Researcher: This site on an ArsR family transcriptional regulator from Actinomycetes mixes charged and greasy side chains across helices and loops. How can a nanobody accommodate both?

Target: MRAELFHPDRGEISLNKVLHALSDPIRRDIARTLYEGGPMVCGRLSYPIAKSTLSHHLKVLRESGLMATEIRGTSRVISLRRTDIDLRFPGLLDAVQVTAPAPEAAPMAGPRREMASARG

Starting nanobody: QVQLQESGGGLVQPGGSLRLSCAASGRTSRTNAVGWFRQAPGKGREFVASIHLIDDSTDYTDSVKGRFTISRDNAKNTMYLQMNNLKPEDTATYYCARQGLALDFRDPDNIDHWGQGTQVTVSS

The predicted pose of the binder on its target:
Amino acid sequence: MRAELFHPDRGEISLNKVLHALSDPIRRDIARTLYEGGPMVCGRLSYPIAKSTLSHHLKVLRESGLMATEIRGTSRVISLRRTDIDLRFPGLLDAVQVTAPAPEAAPMAGPRREMASARG
Amino acid sequence: QVQLQESGGGLVQPGGSLRLSCAASGRTSRTNAVGWFRQAPGKGREFVASIHLIDDSTDYTDSVKGRFTISRDNAKNTMYLQMNNLKPEDTATYYCARQGLALDFRDPDNIDHWGQGTQVTVSS
């Protein structure tokens, strides 16, 4: 039996679930990567974490309403549900630096401390 | 308007050591990873080493594992490649590389900024 992919409809998107999904620095970075890079096959994401940990993050993002997953053959195409989130919670994605340009930083600077402690 | 400047290349005997530096300047959005590629005459650029800035995890091509160490100094905006027990096969132009999106660093098409290169020659 194929796994079913839950996506909340726009009206079902919960602020609490969106904020929970965005509380994790890796999940925020995934959202930003999808914003800047557009839709992509999920296998293109490359994070230094266990495969099962990445799958969990993707599930949390999908079920919150931040991310859509489309199954195309044996591949999963993931994308940011920007329009839905912007309509439900105007300004939220900018405030957490998903859609606003990140503050400029030195090119070798690592992420802020919260990102550095988010080991998978 | 990111600029990457390599230094520390040179001529060294087999078994010797070199330390490459990559100093970065300018401003950019978040950096996902930085690292090194090398290009021997007649070959394409090949991945050598990378460091992911989220947690400083490292990756190395098999032929340099145990001999090369990548590191960074956040305060100096500089990354390093310590190369020990150098072999003639390590002779190449070494390039500093920077990537913004969390994509496979080993693929040179996913690199968005390159340095000009520094020559490493291992010869008796």

Modeller: Every structure and binding outcome here is a prediction, with no measured affinity behind it. Numbering is sequential along each chain, without antibody conventions. Edited residues are the binder's, and their contact partners are the target's. Each trial modifies the incumbent, the best design so far.

Researcher: The first trial puts leucine in place of Thr28, serine in place of Thr31 and glycine in place of Ile54. Both CDR1 threonines contact Pro107; Ile54, in CDR2, touches Ile26, Pro111 and Met115. Is that bad news?

Modeller: Yes, predicted binding weakens, and no reliable pose emerges. Removing isoleucine's hydrophobic bulk may contribute.

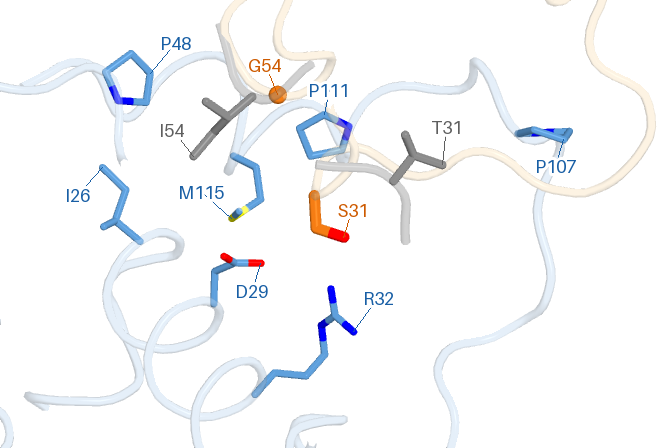
Glycine in place of Ile54 and serine in place of Thr31, overlaid on the earlier pose near Ile26 and Pro107, with old side chains gray, new ones orange and target residues blue. These views use one predicted model apiece and draw its polar contacts as dashes; the text counts only contacts that most of the models share.

Researcher: Should I avoid valine in place of Ser57, proline in place of Leu101 and phenylalanine in place of Leu103? Ser57 touches Pro48. In CDR3, Leu101 meets Thr33 and Glu36, while Leu103 meets Met40 and Arg44.

Modeller: Yes, modelled binding drops, with no dependable pose. Proline may distort CDR3.

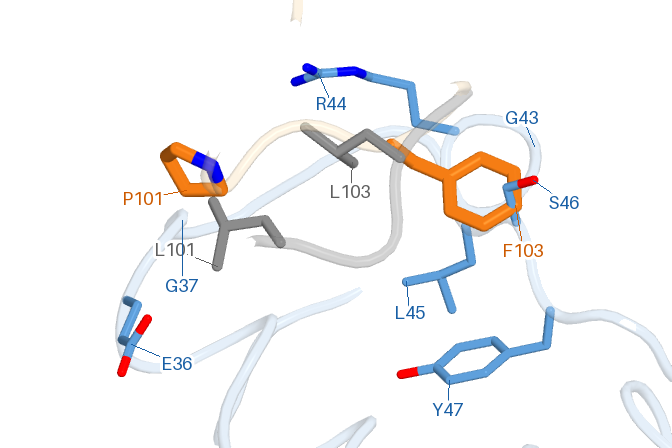
Proline in place of Leu101 and phenylalanine in place of Leu103, overlaid near Glu36 and Arg44.

Researcher: How do histidine in place of Asn32 and glycine in place of Ala102 affect recognition? Asn32 has no steady partner; Ala102 touches Tyr47 and bonds backbone-to-backbone with Ser46.

Modeller: Predicted recognition improves, and both edits enter the incumbent. His32 rests against Tyr47 and hydrogen-bonds to Ser46's backbone. Gly102 keeps its Ser46 bond and adds one to Thr33, perhaps because losing the methyl allows a closer approach.

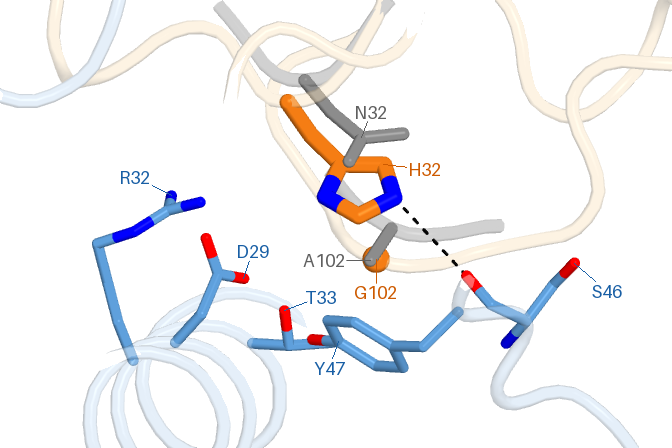
Histidine in place of Asn32 and glycine in place of Ala102, near Thr33, Ser46 and Tyr47.

Researcher: I can only afford improvements. Does serine in place of Asp55, with glutamate in place of Leu103, qualify? Asp55 touches Pro48; Leu103 now touches Thr33, Met40 and Arg44.

Modeller: It doesn't; predicted binding falls sharply, without a credible pose. Glutamate could pair with Arg44, but probably suits Met40 poorly.

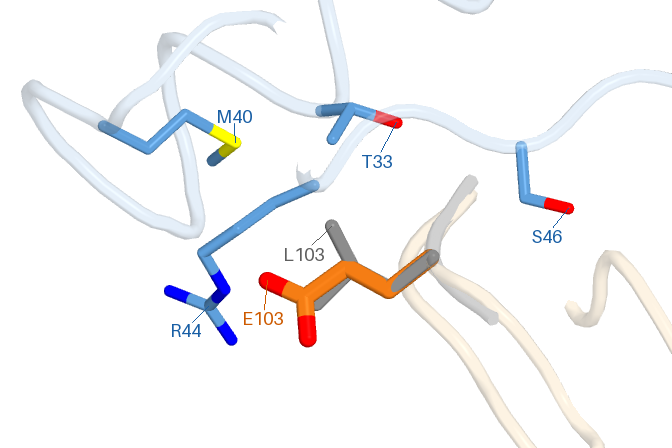
Glutamate in place of Leu103, overlaid near Met40 and Arg44.

Researcher: Is affinity lost with aspartate in place of Gly26, lysine in place of Arg30 and serine in place of Leu103? Gly26 grazes Ala105 and Pro107, Arg30 salt-bridges Asp29 near Arg32, and Leu103 covers Met40.

Modeller: Yes, much predicted affinity is lost, and placement is uncertain. Lysine preserves the charge, so the lost leucine packing or added acid seems likelier to matter.

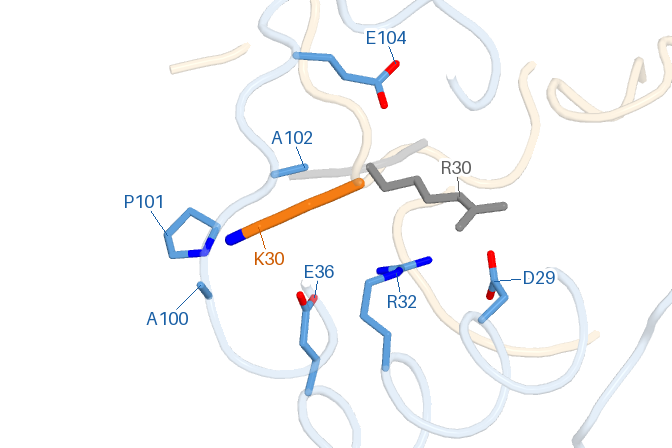
Lysine in place of Arg30, overlaid near Asp29 and Arg32.

Researcher: What's the verdict on arginine in place of Ser29, which brushes Arg32, and isoleucine in place of Asp55, beside Pro48?

Modeller: Favourable: predicted binding improves, and both are kept. Arg29 salt-bridges Glu36 and touches Pro101, while Ile55 spans Ile26 and Pro48, a nonpolar patch plausibly better suited to isoleucine than to an acid. The binder's His32 also gains a hydrogen bond to Asp29.

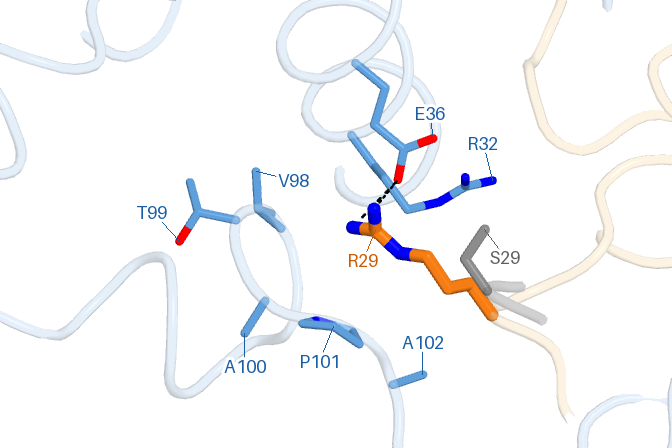
Arginine in place of Ser29, near Glu36 and Pro101.

Researcher: Are arginine in place of Thr28, tyrosine in place of Leu103 and serine in place of Asn110 bad news? Thr28 touches Pro107, Leu103 touches Met40 and Arg44, and Asn110 hydrogen-bonds to Arg44.

Modeller: Yes, modelled binding is far weaker. The new arginine and tyrosine retain those contacts, tyrosine adding Thr33, but Ser110 loses the hydrogen bond. That loss or the ring's fit could be responsible.

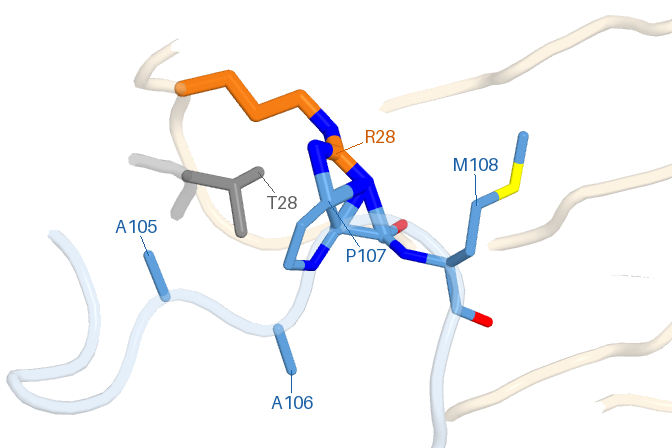
Arginine in place of Thr28, near Pro107.

Researcher: Should I avoid proline in place of Arg27 and aspartate in place of Gly102? Arg27 salt-bridges Glu104; Gly102's backbone bonds to Thr33 and Ser46.

Modeller: Yes, predicted binding drops steeply, with no trustworthy pose. Proline cannot form the salt bridge, and aspartate may crowd a close backbone approach.

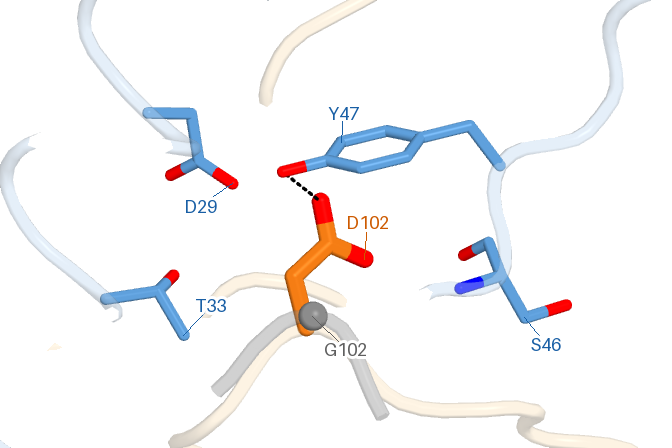
Aspartate in place of Gly102, near Thr33 and Ser46.

Researcher: What happens to recognition with glutamate in place of Gly100, whose backbone bonds to Arg32, plus aspartate in place of Gly102?

Modeller: Predicted recognition suffers badly, and no pose is convincing. Two acids may be too bulky, or too costly to strip of water.

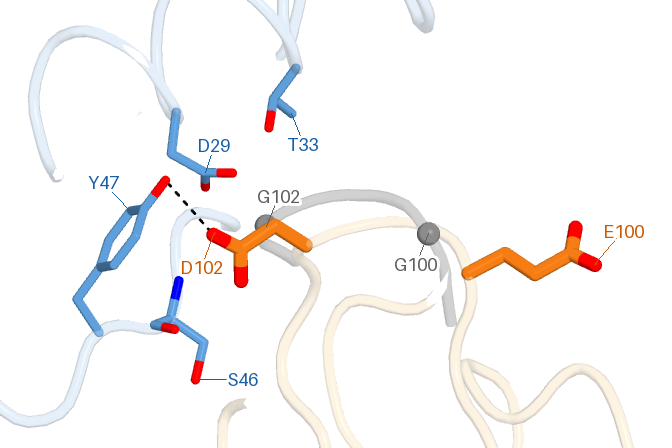
Glutamate in place of Gly100 and aspartate in place of Gly102, near Asp29 and Thr33.

Researcher: Do tyrosine in place of Leu101, against Thr33 and Glu36, and isoleucine in place of Leu103, against Met40 and Arg44, qualify for my budget?

Modeller: They don't; computed binding falls a long way. Ile103 keeps both partners, but Tyr101 loses Thr33, and the binder's Gly100 loses its Arg32 bond. Shape seems to matter beyond greasiness.

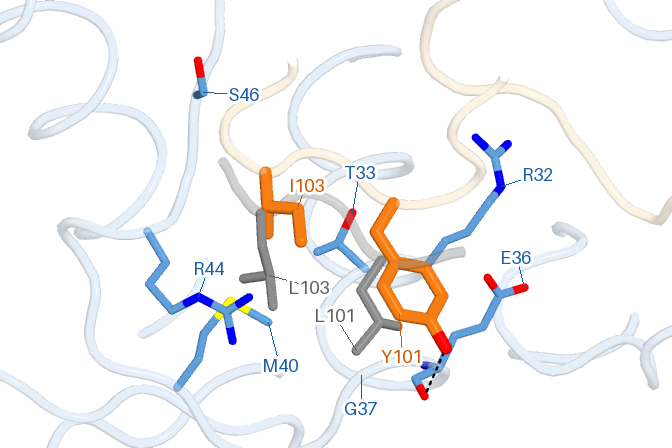
Tyrosine in place of Leu101 and isoleucine in place of Leu103, near Glu36 and Met40.

Researcher: Do phenylalanine in place of Arg29, aspartate in place of Leu53 and aspartate in place of Leu101 cost affinity? Arg29 pairs with Glu36, Leu53 skims Met108, and Leu101 touches Thr33 and Glu36.

Modeller: Yes, predicted affinity plunges, leaving the pose unresolved. Glu36 would lose a positive partner and gain a negative neighbour, probably a poor exchange.

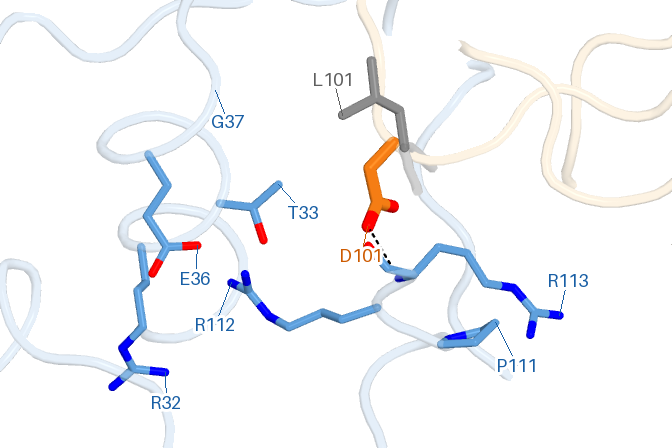
Aspartate in place of Leu101, near Thr33 and Glu36.

Researcher: Your verdict on leucine in place of Thr31, which grazes Pro107, and tryptophan in place of Leu103, on Met40 and Arg44?

Modeller: Unfavourable, with much weaker modelled binding. Leu31 reaches Gly110, while Trp103 touches Thr33 and Arg44 but leaves Met40, suggesting an awkward fit. The binder's Arg27 also loses its salt bridge.

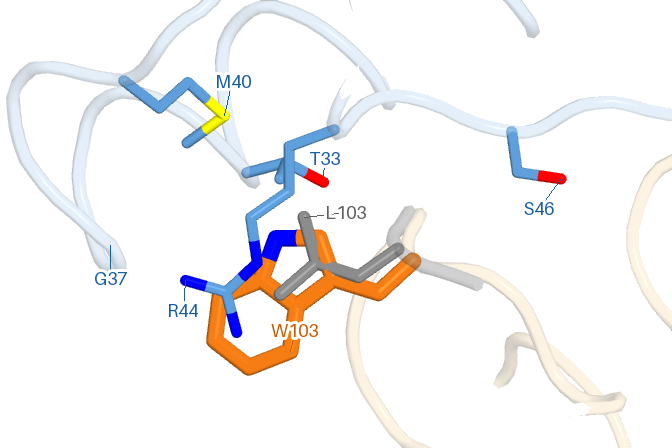
Tryptophan in place of Leu103, near Met40 and Arg44.

Researcher: Is it bad news to have phenylalanine in place of Leu53, lightly touching Met108, and glycine in place of Leu103, on Met40 and Arg44?

Modeller: Yes, predicted binding is far poorer, without a reliable pose. Glycine presumably leaves Met40 uncovered.

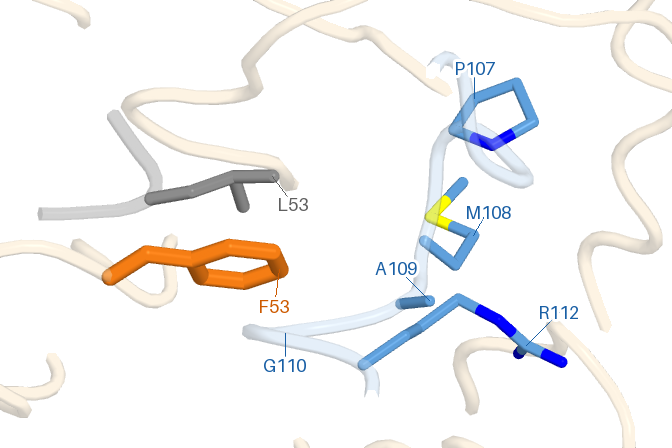
Phenylalanine in place of Leu53, near Met108.

Researcher: Should I avoid leucine in place of Asp56, which has no lasting contact, with aspartate in place of Gly102, bonded to Thr33 and Ser46?

Modeller: Yes, expected binding drops heavily, and placement is again uncertain. Asp102 has now accompanied large losses with different companions, which implicates it without isolating it.

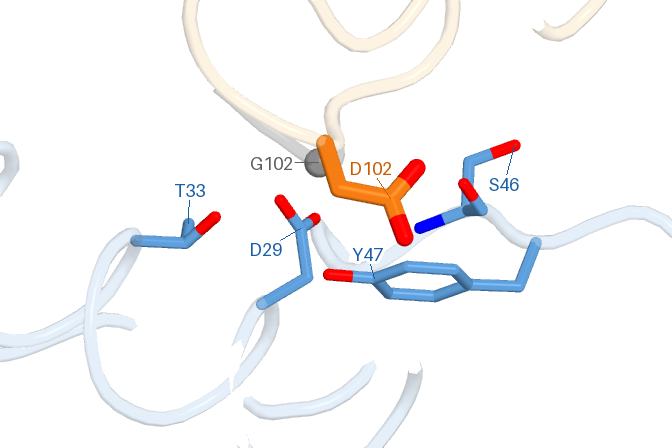
Aspartate in place of Gly102, overlaid near Thr33 and Ser46.

Researcher: How does recognition respond to lysine in place of Gly26, valine in place of Arg30 and serine in place of Asp109? Gly26 brushes Ala105, Arg30 lies near the target's Arg28, and Asp109 has no steady partner.

Modeller: Predicted recognition improves, and all three are kept. Val30 packs against Arg32; Lys26 and Ser109 make no stable contact. The pose shifts, and the binder's framework releases Pro107 and Met108. Relief of charge repulsion might help, but the credit cannot be divided.

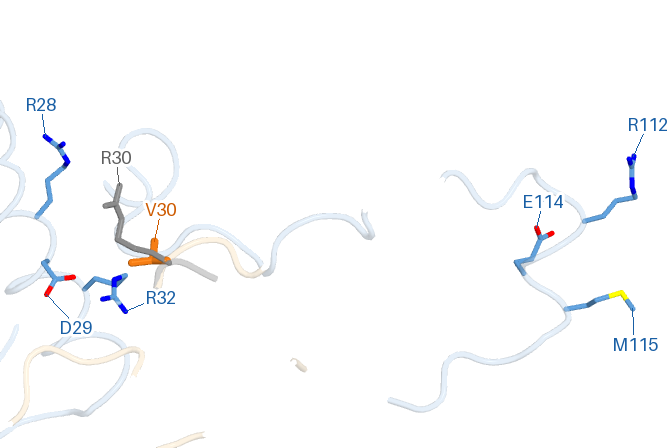
Valine in place of Arg30, near the target's Arg28 and Arg32.

Researcher: Do phenylalanine in place of Thr28, now without a partner, and leucine in place of Arg29, now against Ala100, qualify?

Modeller: They don't; predicted binding goes down. Neither engages the target, the pose moves, and the binder's Asn110 loses its Arg44 bond. Leaving greasy side chains without partners may be costly.

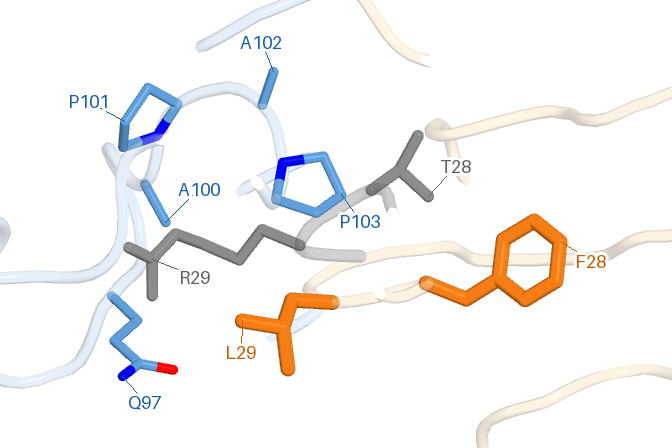
Phenylalanine in place of Thr28 and leucine in place of Arg29, near Ala100.

Researcher: Is affinity lost with arginine in place of Val30, against Arg32, and asparagine in place of His52, against Tyr47 and Pro48?

Modeller: No, predicted affinity is roughly preserved, and the incumbent stays. In a shifted pose, Arg30 hydrogen-bonds to Gln97, while the binder's Asn52 lacks the Tyr47 contact and its Asn110 releases Arg44. Gains and losses may cancel, so valine itself appears dispensable.

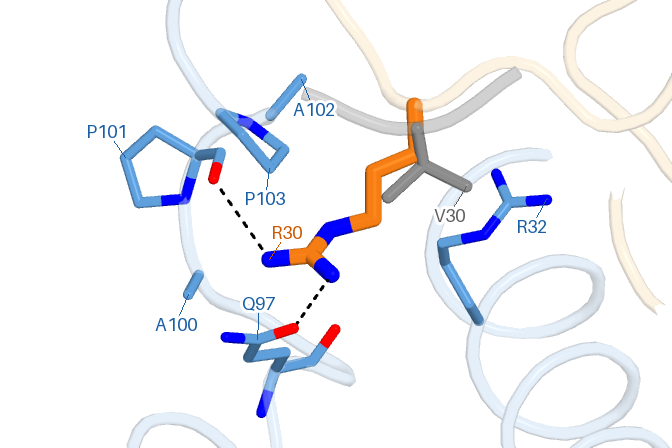
Arginine in place of Val30, near Arg32 and Gln97, with the old binder overlaid on the new pose.

Researcher: And the verdict on arginine in place of the unpartnered Thr28, with asparagine in place of Arg29, against Ala100?

Modeller: Neutral. Predicted binding is essentially unchanged, so neither is kept. The pose shifts, the new arginine grazes Pro101, Ala102 and Glu104, and Asn29 lacks steady contact. The Ala100 contact seems expendable.

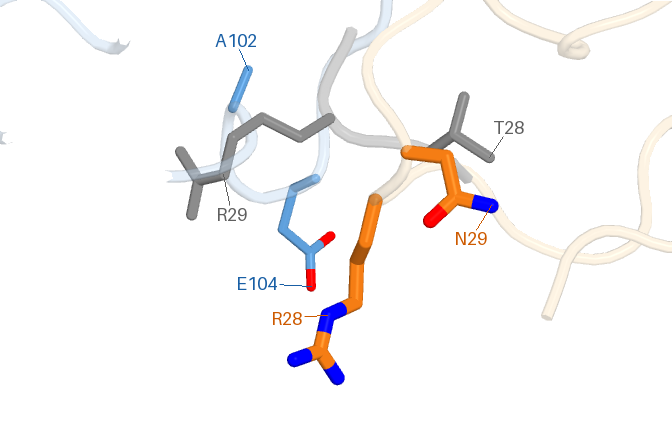
Arginine in place of Thr28 and asparagine in place of Arg29, near Ala102 and Glu104, with the old binder overlaid on the new pose.

Researcher: Which design is best overall?

Modeller: The incumbent from trial fifteen, predicted to bind far better than the start, with moderate confidence in its interface. It carries Lys26, Arg29, Val30, His32, Ile55, Gly102 and Ser109.

Final nanobody: QVQLQESGGGLVQPGGSLRLSCAASKRTRVTHAVGWFRQAPGKGREFVASIHLIIDSTDYTDSVKGRFTISRDNAKNTMYLQMNNLKPEDTATYYCARQGLGLDFRDPSNIDHWGQGTQVTVSS

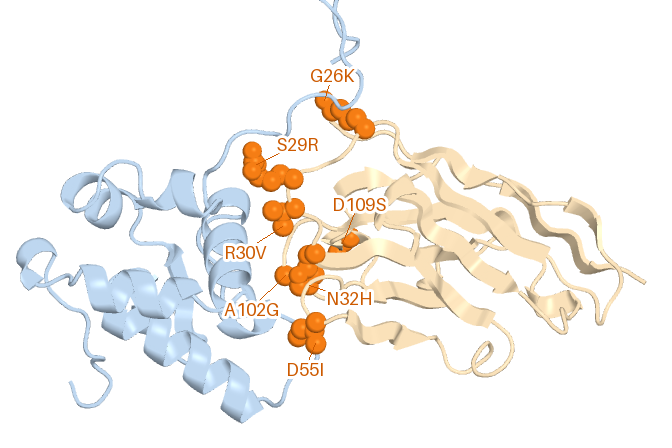
The final complex, target pale blue and binder pale orange, with changed side chains as orange spheres.

Researcher: What does this target want?

Modeller: The predictions favor a CDR3 with glycines at 100 and 102, their backbones bonding to the target's Arg32, Thr33 and Ser46, and leucines at 101, against Thr33 and Glu36, and 103, against Met40 and Arg44. They also favor histidine at binder position 32, by Asp29 and Tyr47, and isoleucines at 54 and 55 over the patch formed by Pro25, Ile26 and Pro48. Binder positions 28 to 30 look more tolerant, especially of polar residues. Avoid acids at binder positions 100 to 103, and avoid reshaping either leucine: every such variant fares worse in prediction, though each carries other edits too.